A tyrosine on a helix of the target, a DUF3310 domain-containing protein, sits at the centre of this binding site, offering a ring for packing and a hydroxyl for hydrogen bonding. The binder is an 88-residue minibinder that meets it with two helices.

Target sequence: MDKPDKPTDPKHYNQLKIQPRDYITKNKLDYNEGNVIKYVSRWRSKNGLEDLYKAKNYLDYLIAEEEAKKPKK

Starting binder sequence: SPGLTPAERRAELEERLRDLRARLRRLKKQKRDIKAFIRELIRKNPGDESESFREEFQIYLRALRRTIAQIPQTRRQIRETLRQLAAV

Predicted structure:
Amino acid sequence: MDKPDKPTDPKHYNQLKIQPRDYITKNKLDYNEGNVIKYVSRWRSKNGLEDLYKAKNYLDYLIAEEEAKKPKK
Amino acid sequence: SPGLTPAERRAELEERLRDLRARLRRLKKQKRDIKAFIRELIRKNPGDESESFREEFQIYLRALRRTIAQIPQTRRQIRETLRQLAAV
């Protein structure tokens, strides 16, 4: 069995019909929101699992900030 | 909070302190990350004047300004929480 597929392929990333930068800017997404979209959109053509963990980290930031707004029960 | 025993109030303030310190660490990391993203954006796009580039740059710049402003606010909340703990 051959080794696992490489995590990145620039050609695949460049083939997205809607570039993440365009989606993020046109929808005025914030930094953390935009990075979730960016890393989830490109992980197969870039750094694979590493990029999924980056997306998770930015999502966790959003969740933590939102949880901080809730009154303690 | 009204109705808490001193032990319950201390525990509540200690939890708040932990949450605030975690937030401060996240803000400091985000500040570093945004600065790095800006440097990389400029370096990888020499002379780019496109609307898409400018819009992405403004997203990062806005986030950096907001993050910088939130750091002293969070430090103040930590100090206030420590003062409240000292009074329990």

The tyrosine is target Y31. Below, target residues are marked as such, and all others belong to the binder. Every structure, and every verdict on whether a substitution helps, harms or leaves binding alone, is computed rather than measured. Each step modifies the parent sequence, meaning the best design so far.

## Step 1: I34L+S52Q

I34, on the first helix, rests against target Y31. S52, on the second, touches target R21 and hydrogen-bonds to target D22. Predicted affinity decreases, and the parent sequence stays. The variant cannot be placed reliably, so no contacts explain the loss.

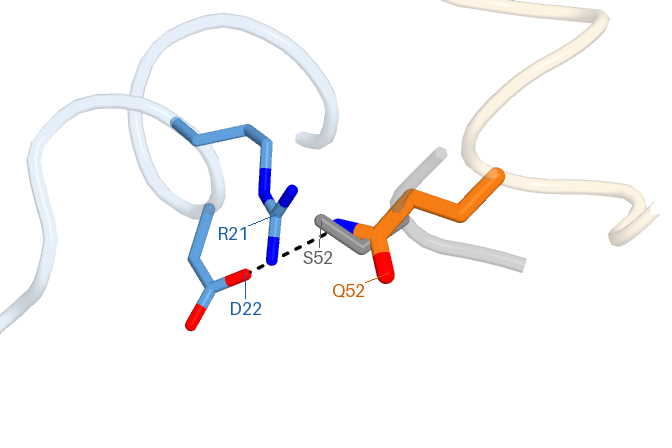
S52Q beside target R21 and D22, with the old side chain gray, the new one orange and target residues blue. Dashes in these pictures mark polar contacts in a single prediction; some don't hold up in repeat predictions, and the text doesn't count them.

## Step 2: E15V+F37Y

On the first helix, E15 has no steady partner, while F37 lies against target Y31, N35, Y39 and Y58. This pair comes out behind in the prediction. No dependable binding mode emerges; perhaps an added hydroxyl crowds an already bulky ring.

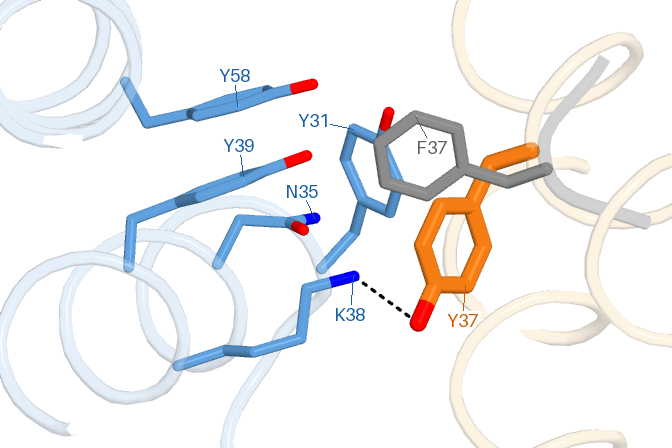
F37Y among target Y31, N35, K38, Y39 and Y58.

## Step 3: F53W+E56W

On the second helix, F53 grazes target R21 and E56 forms a salt bridge with it. By the model, the variant is less likely to bind. Its placement is uncertain, but tryptophan cannot replace the charge that pairs with the arginine.

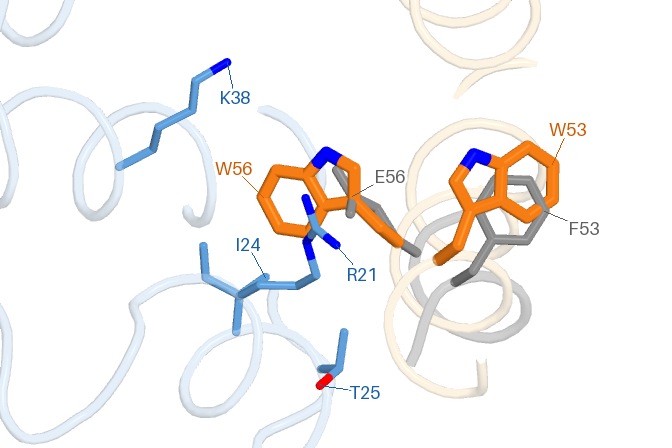
F53W+E56W near target R21, I24, T25 and K38.

## Step 4: K29S+F37D

K29, on the first helix, brushes target N57 and Y61, and F37 sits among the target's tyrosines. Predicted affinity increases, and this becomes the parent sequence.

D37 hydrogen-bonds to target Y31 and Y58, while S29 only skims target Y61. Elsewhere, D33 gains hydrogen bonds to target N57 and Y61, R23 loses target E65, and K44 nears the like-charged target K46. The tyrosine hydroxyls may prefer a small polar partner to a ring, though neither substitution is tested alone.

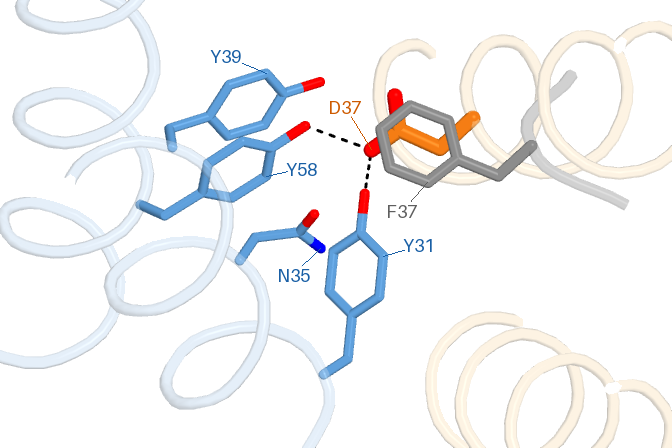
F37D among target Y31, N35, Y39 and Y58.

## Step 5: D37I+A63R

D37 bonds to target Y31 and Y58, and A63, on the second helix, lies against target Y31. The change is predicted to be severely damaging, and no trustworthy complex results. Isoleucine cannot supply those hydrogen bonds, and arginine may overfill the alanine's space.

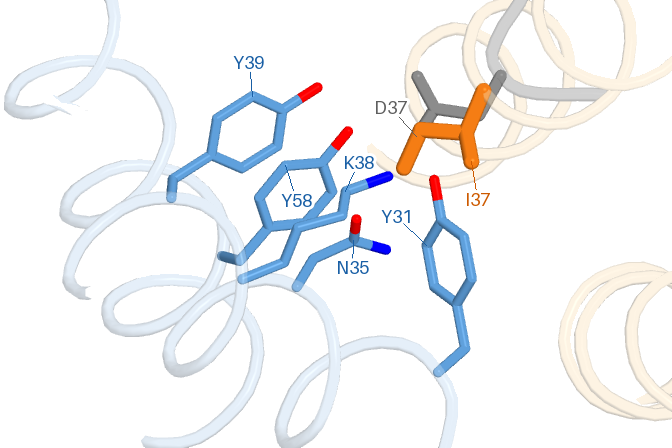
D37I, laid onto the parent sequence's pose, with target Y31, N35, K38, Y39 and Y58.

## Step 6: I34L+D37Y

Both I34 and D37 contact target Y31. The variant falls far behind in the prediction and finds no convincing position. A large ring at 37, altered branching at 34, or both could spoil the fit around the tyrosine.

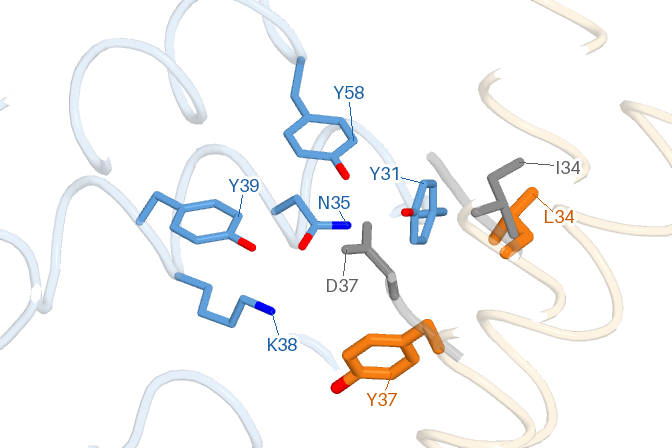
I34L+D37Y with target Y31, N35, K38, Y39 and Y58.

## Step 7: E55Y+Y60W

On the second helix, E55 leans on target T25, while Y60 touches target Y31 and hydrogen-bonds to target K38. The result is inferior by the score. Y55 bonds to the backbone of target L29 and R66 pairs with target D30, but W60 loses the lysine, and D48, in the loop, loses its salt bridge to target R21. These losses may outweigh the gains.

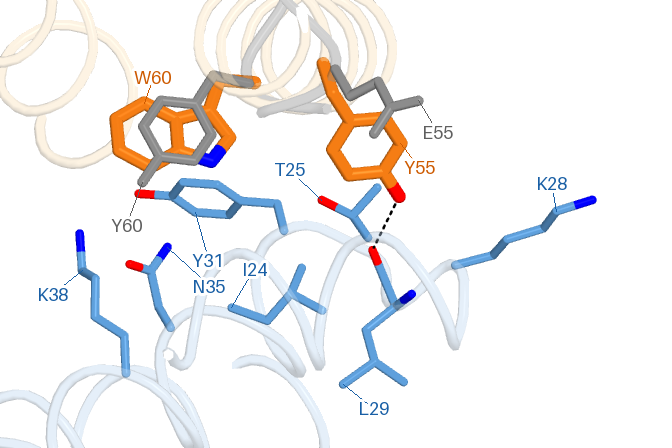
E55Y+Y60W with target I24, T25, K28, L29, Y31, N35 and K38.

## Step 8: I34G+Y60Q

I34 and Y60 meet target Y31 from different helices. Predicted affinity drops sharply, and the model settles on no reliable arrangement. Removing so much hydrophobic surface probably leaves the tyrosine poorly covered.

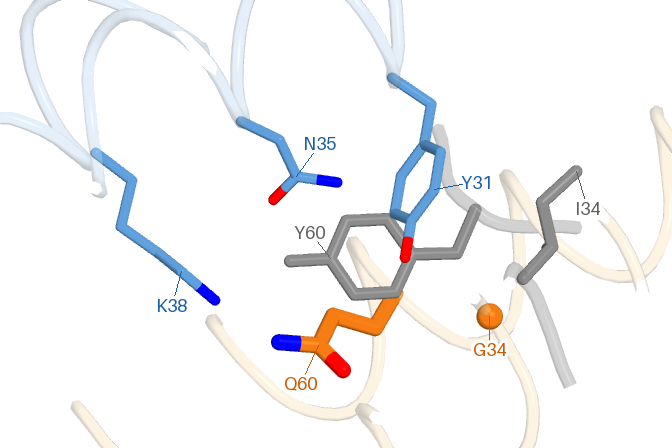
I34G+Y60Q with target Y31, N35 and K38.

## Step 9: I34T+S52D

I34 contacts target Y31, and S52 contacts target R21. Binding becomes less likely, by the model. Both new residues keep those partners, yet the loop's N45 and D48 lose their bonds to target R21. Aspartate may disturb that network, and threonine offers the tyrosine less nonpolar surface.

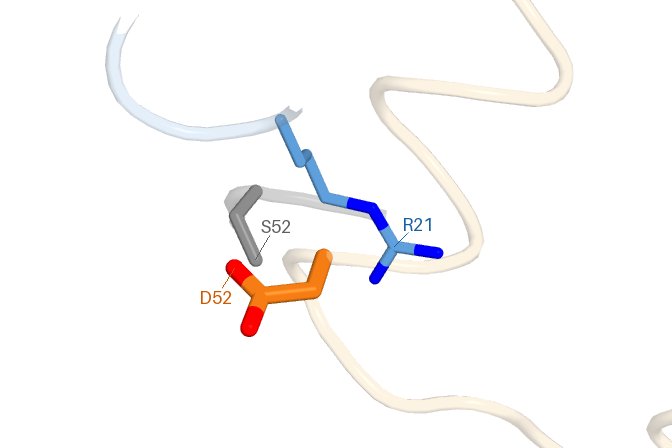
S52D beside target R21.

## Step 10: D19Y+F53Q

D19, on the first helix, forms a salt bridge with target K72, and F53 lightly touches target R21. The pair is predicted to be tolerated, with no gain, and is not kept. Y19 rests on target A68 and Q53 on target R21. New hydrogen bonds to target D22 and T25 may offset the lost bridge and the loop's lost bonds to target R21.

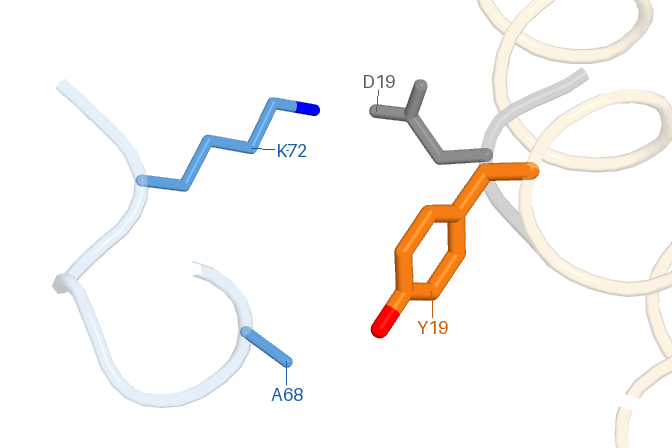
D19Y near target A68 and K72.

## Step 11: I34S+P72A

I34 presses on target Y31, whereas P72, in the second helix, makes no lasting contact. Predicted affinity decreases. S34 hardly reaches the tyrosine and A72 still has no partner, so lost packing is the likelier cause, although an effect on helix shape is possible.

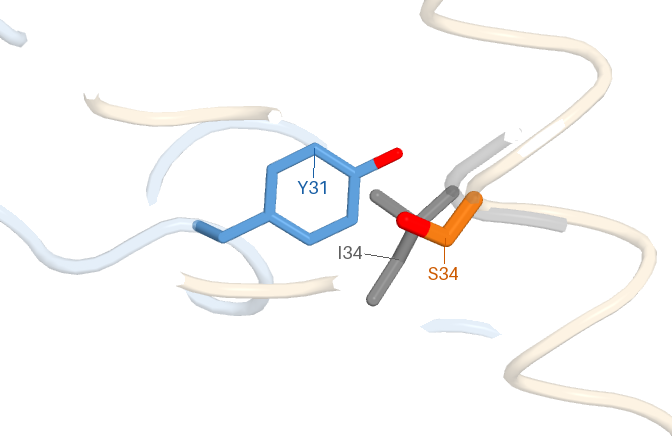
I34S beside target Y31.

## Step 12: S50A+Y60F

S50, in the loop, grazes target R21, and Y60 contacts target Y31 and K38. The variant comes out level in the prediction, leaving the parent sequence in place. F60 keeps the packing on target Y31, while the bond to target K38 and some polar contacts elsewhere disappear. At 60, the ring seems to matter more than the hydroxyl.

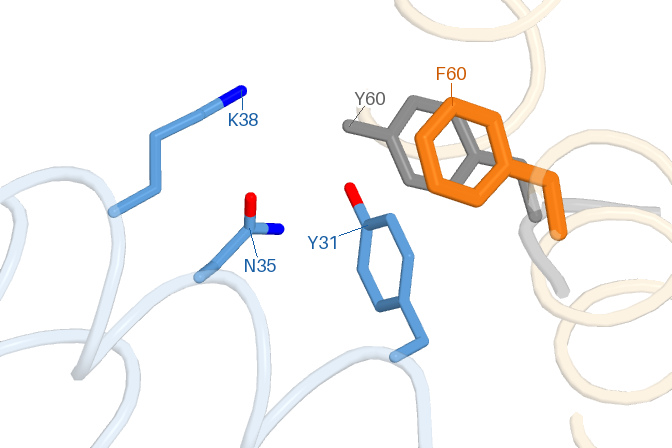
Y60F with target Y31, N35 and K38.

## Step 13: R26K+N45E

R26, on the first helix, lies against target A64, and N45 hydrogen-bonds to target R21. Predicted affinity is about unchanged, and neither substitution is carried forward. K26 makes only glancing contact with target Y61 and A64, while E45 forms a salt bridge with target R21, possibly in compensation.

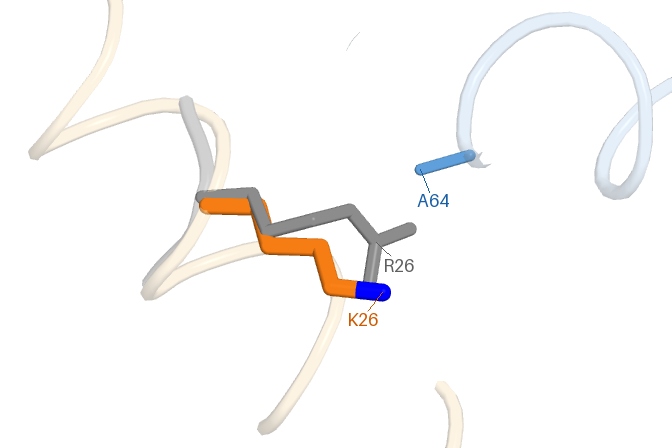
R26K beside target A64.

## Step 14: S29Y+I59E

S29 skims target Y61, and I59, on the second helix, covers target D30 and Y31. By the score this is roughly a tie, so the parent sequence stands. Y29 adds little contact. E59 retains the packing and bonds to the backbone of target Y31, perhaps balancing the loss of the bridge from D19 to target K72.

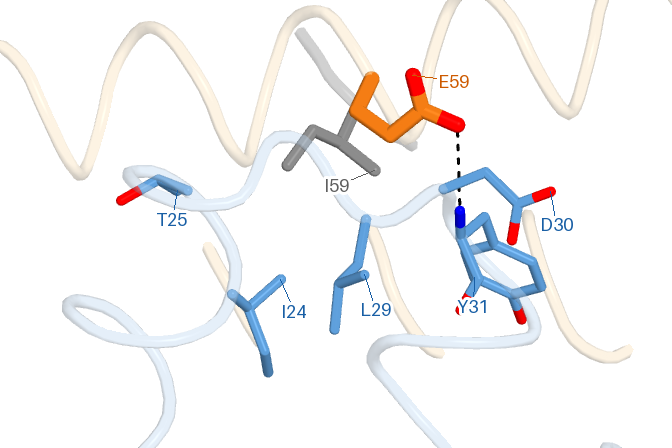
I59E with target I24, T25, L29, D30 and Y31.

## Step 15: Q30F+S52W

Q30, on the first helix, touches target Y61 and hydrogen-bonds to target E65, while S52 adjoins target R21. The substitutions are predicted to be damaging. The binder shifts, with F30 against target N57, Y58 and Y61 and W52 against target K3. Contacts form with target Y61 and E65, but D19, R26 and D33 lose others, suggesting that the large rings fit only at their neighbours' expense.

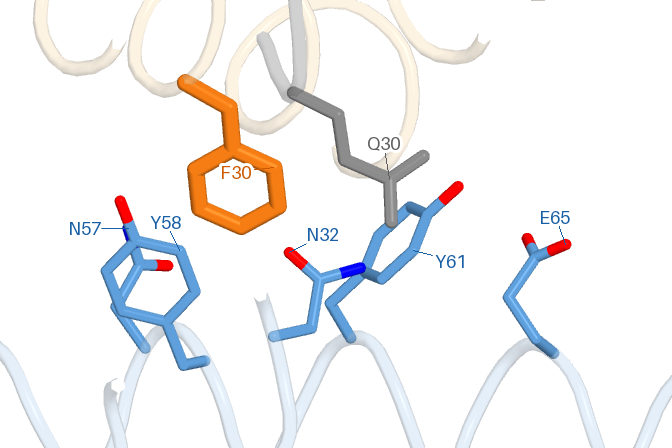
Q30F with target N32, N57, Y58, Y61 and E65.

## Step 16: R26K+A63I

R26 rests on target A64, and A63 on target Y31. The model finds this variant far less likely to bind and cannot position it with confidence. Since R26K is tolerated in step 13, suspicion falls on A63I, whose branched side chain may collide with the tyrosine.

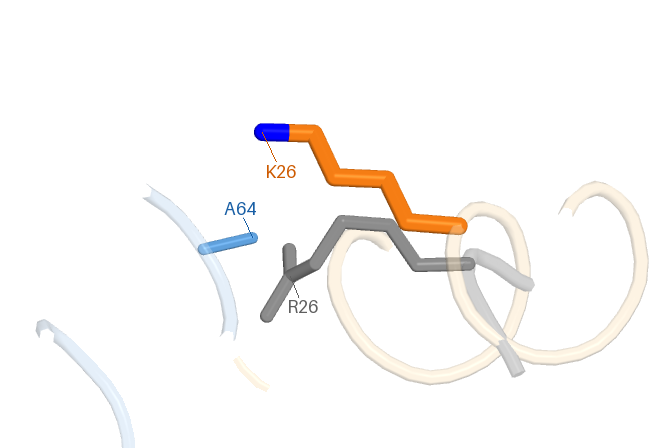
R26K near target A64.

## Step 17: S29K+R66F

S29 brushes target Y61, and R66, on the second helix, just reaches target D30 and E65. The pair comes out ahead in the prediction and is adopted into the parent sequence.

The restored K29 hydrogen-bonds to target N57, F66 has no steady contact, and K44 no longer sits near target K46. The new bond and reduced repulsion may both help. Lysine's return also hints that F37D drives the gain in step 4.

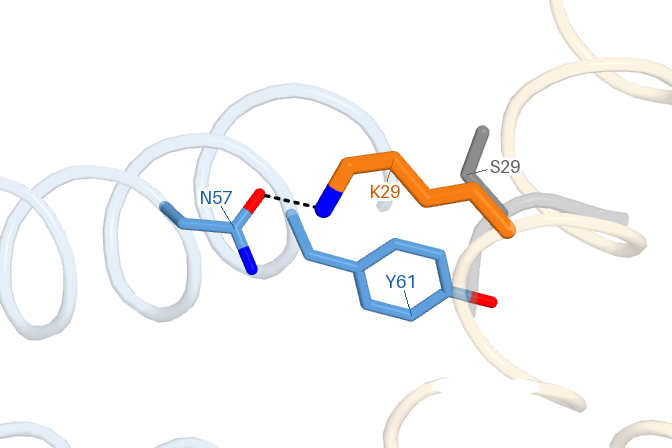
S29K with target N57 and Y61.

## Step 18: Q30L+D37S

Q30 now hydrogen-bonds to target N32 and touches target Y61, while D37 bonds to target Y31 and Y58. Predicted affinity increases greatly, and both substitutions are kept.

L30 packs against target Y31 and Y61, with a backbone hydrogen bond to the latter. S37 retains the bond to target Y31, and the backbone of D33 gains one to it. Plausibly, leucine suits the aromatic faces while serine satisfies the hydroxyl without burying a charge, but their shares cannot be separated.

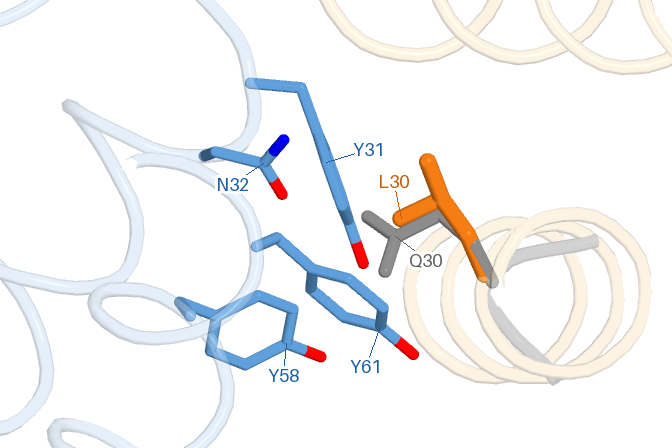
Q30L with target Y31, N32, Y58 and Y61.

## Step 19: L41W+S52Q

L41, on the first helix, lies at the edge of target R21, and S52 sits against it. The variant is far inferior by the score and is dropped. W41 still makes little contact. Q52 bonds to target D22, but N45 and F53 lose target R21, and E55 loses target T25. Added bulk probably disrupts the cluster around the arginine.

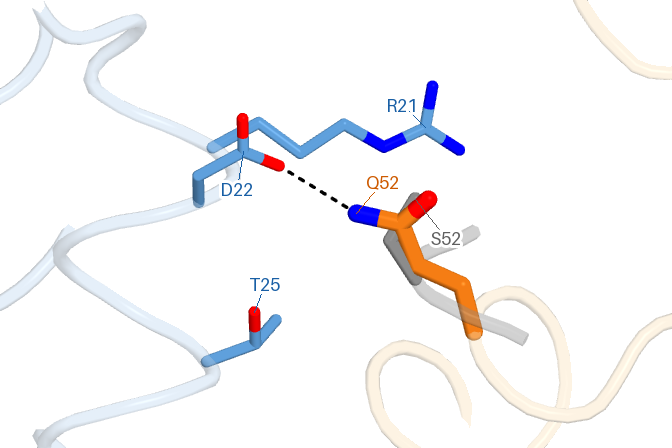
S52Q with target R21, D22 and T25.

## What the target wants

The best design comes from step 18. It differs from the start by Q30L+F37S+R66F and is far ahead of it in the prediction, with a confidently modelled interface.

Final binder sequence: SPGLTPAERRAELEERLRDLRARLRRLKKLKRDIKASIRELIRKNPGDESESFREEFQIYLRALRFTIAQIPQTRRQIRETLRQLAAV

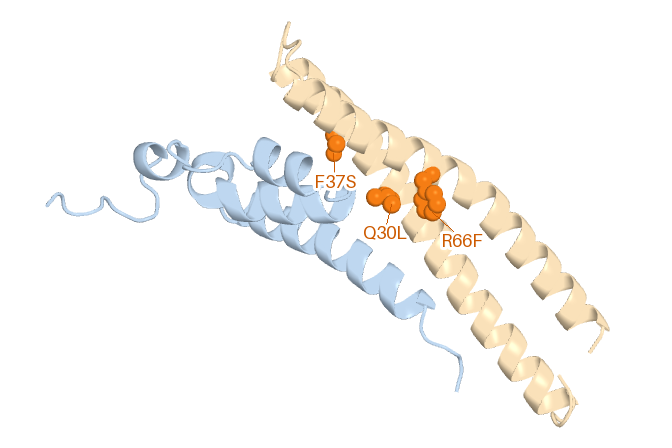
The final complex, with the target pale blue, the binder pale orange and the side chains that differ from the start as orange spheres.

The predictions favor a close hydrophobic fit around target Y31: leucine at 30, isoleucine at 34, tyrosine or phenylalanine at 60 and a small alanine at 63. A small polar residue at 37 supplies the hydrogen bond. On one flank, K29 and D33 bond to target N57 and Y61. On the other, N45, D48, F53, E56 and a compact S52 surround target R21, with the acids matching its charge. Positions 19, 26, 29, 45 and 59 appear more forgiving.

Because substitutions come in pairs, rules for single positions remain inferences. With that caution, the predictions favor avoiding bulk at 37, 52 and 63, shrinkage or reshaping of I34, and loss of the acid at 56.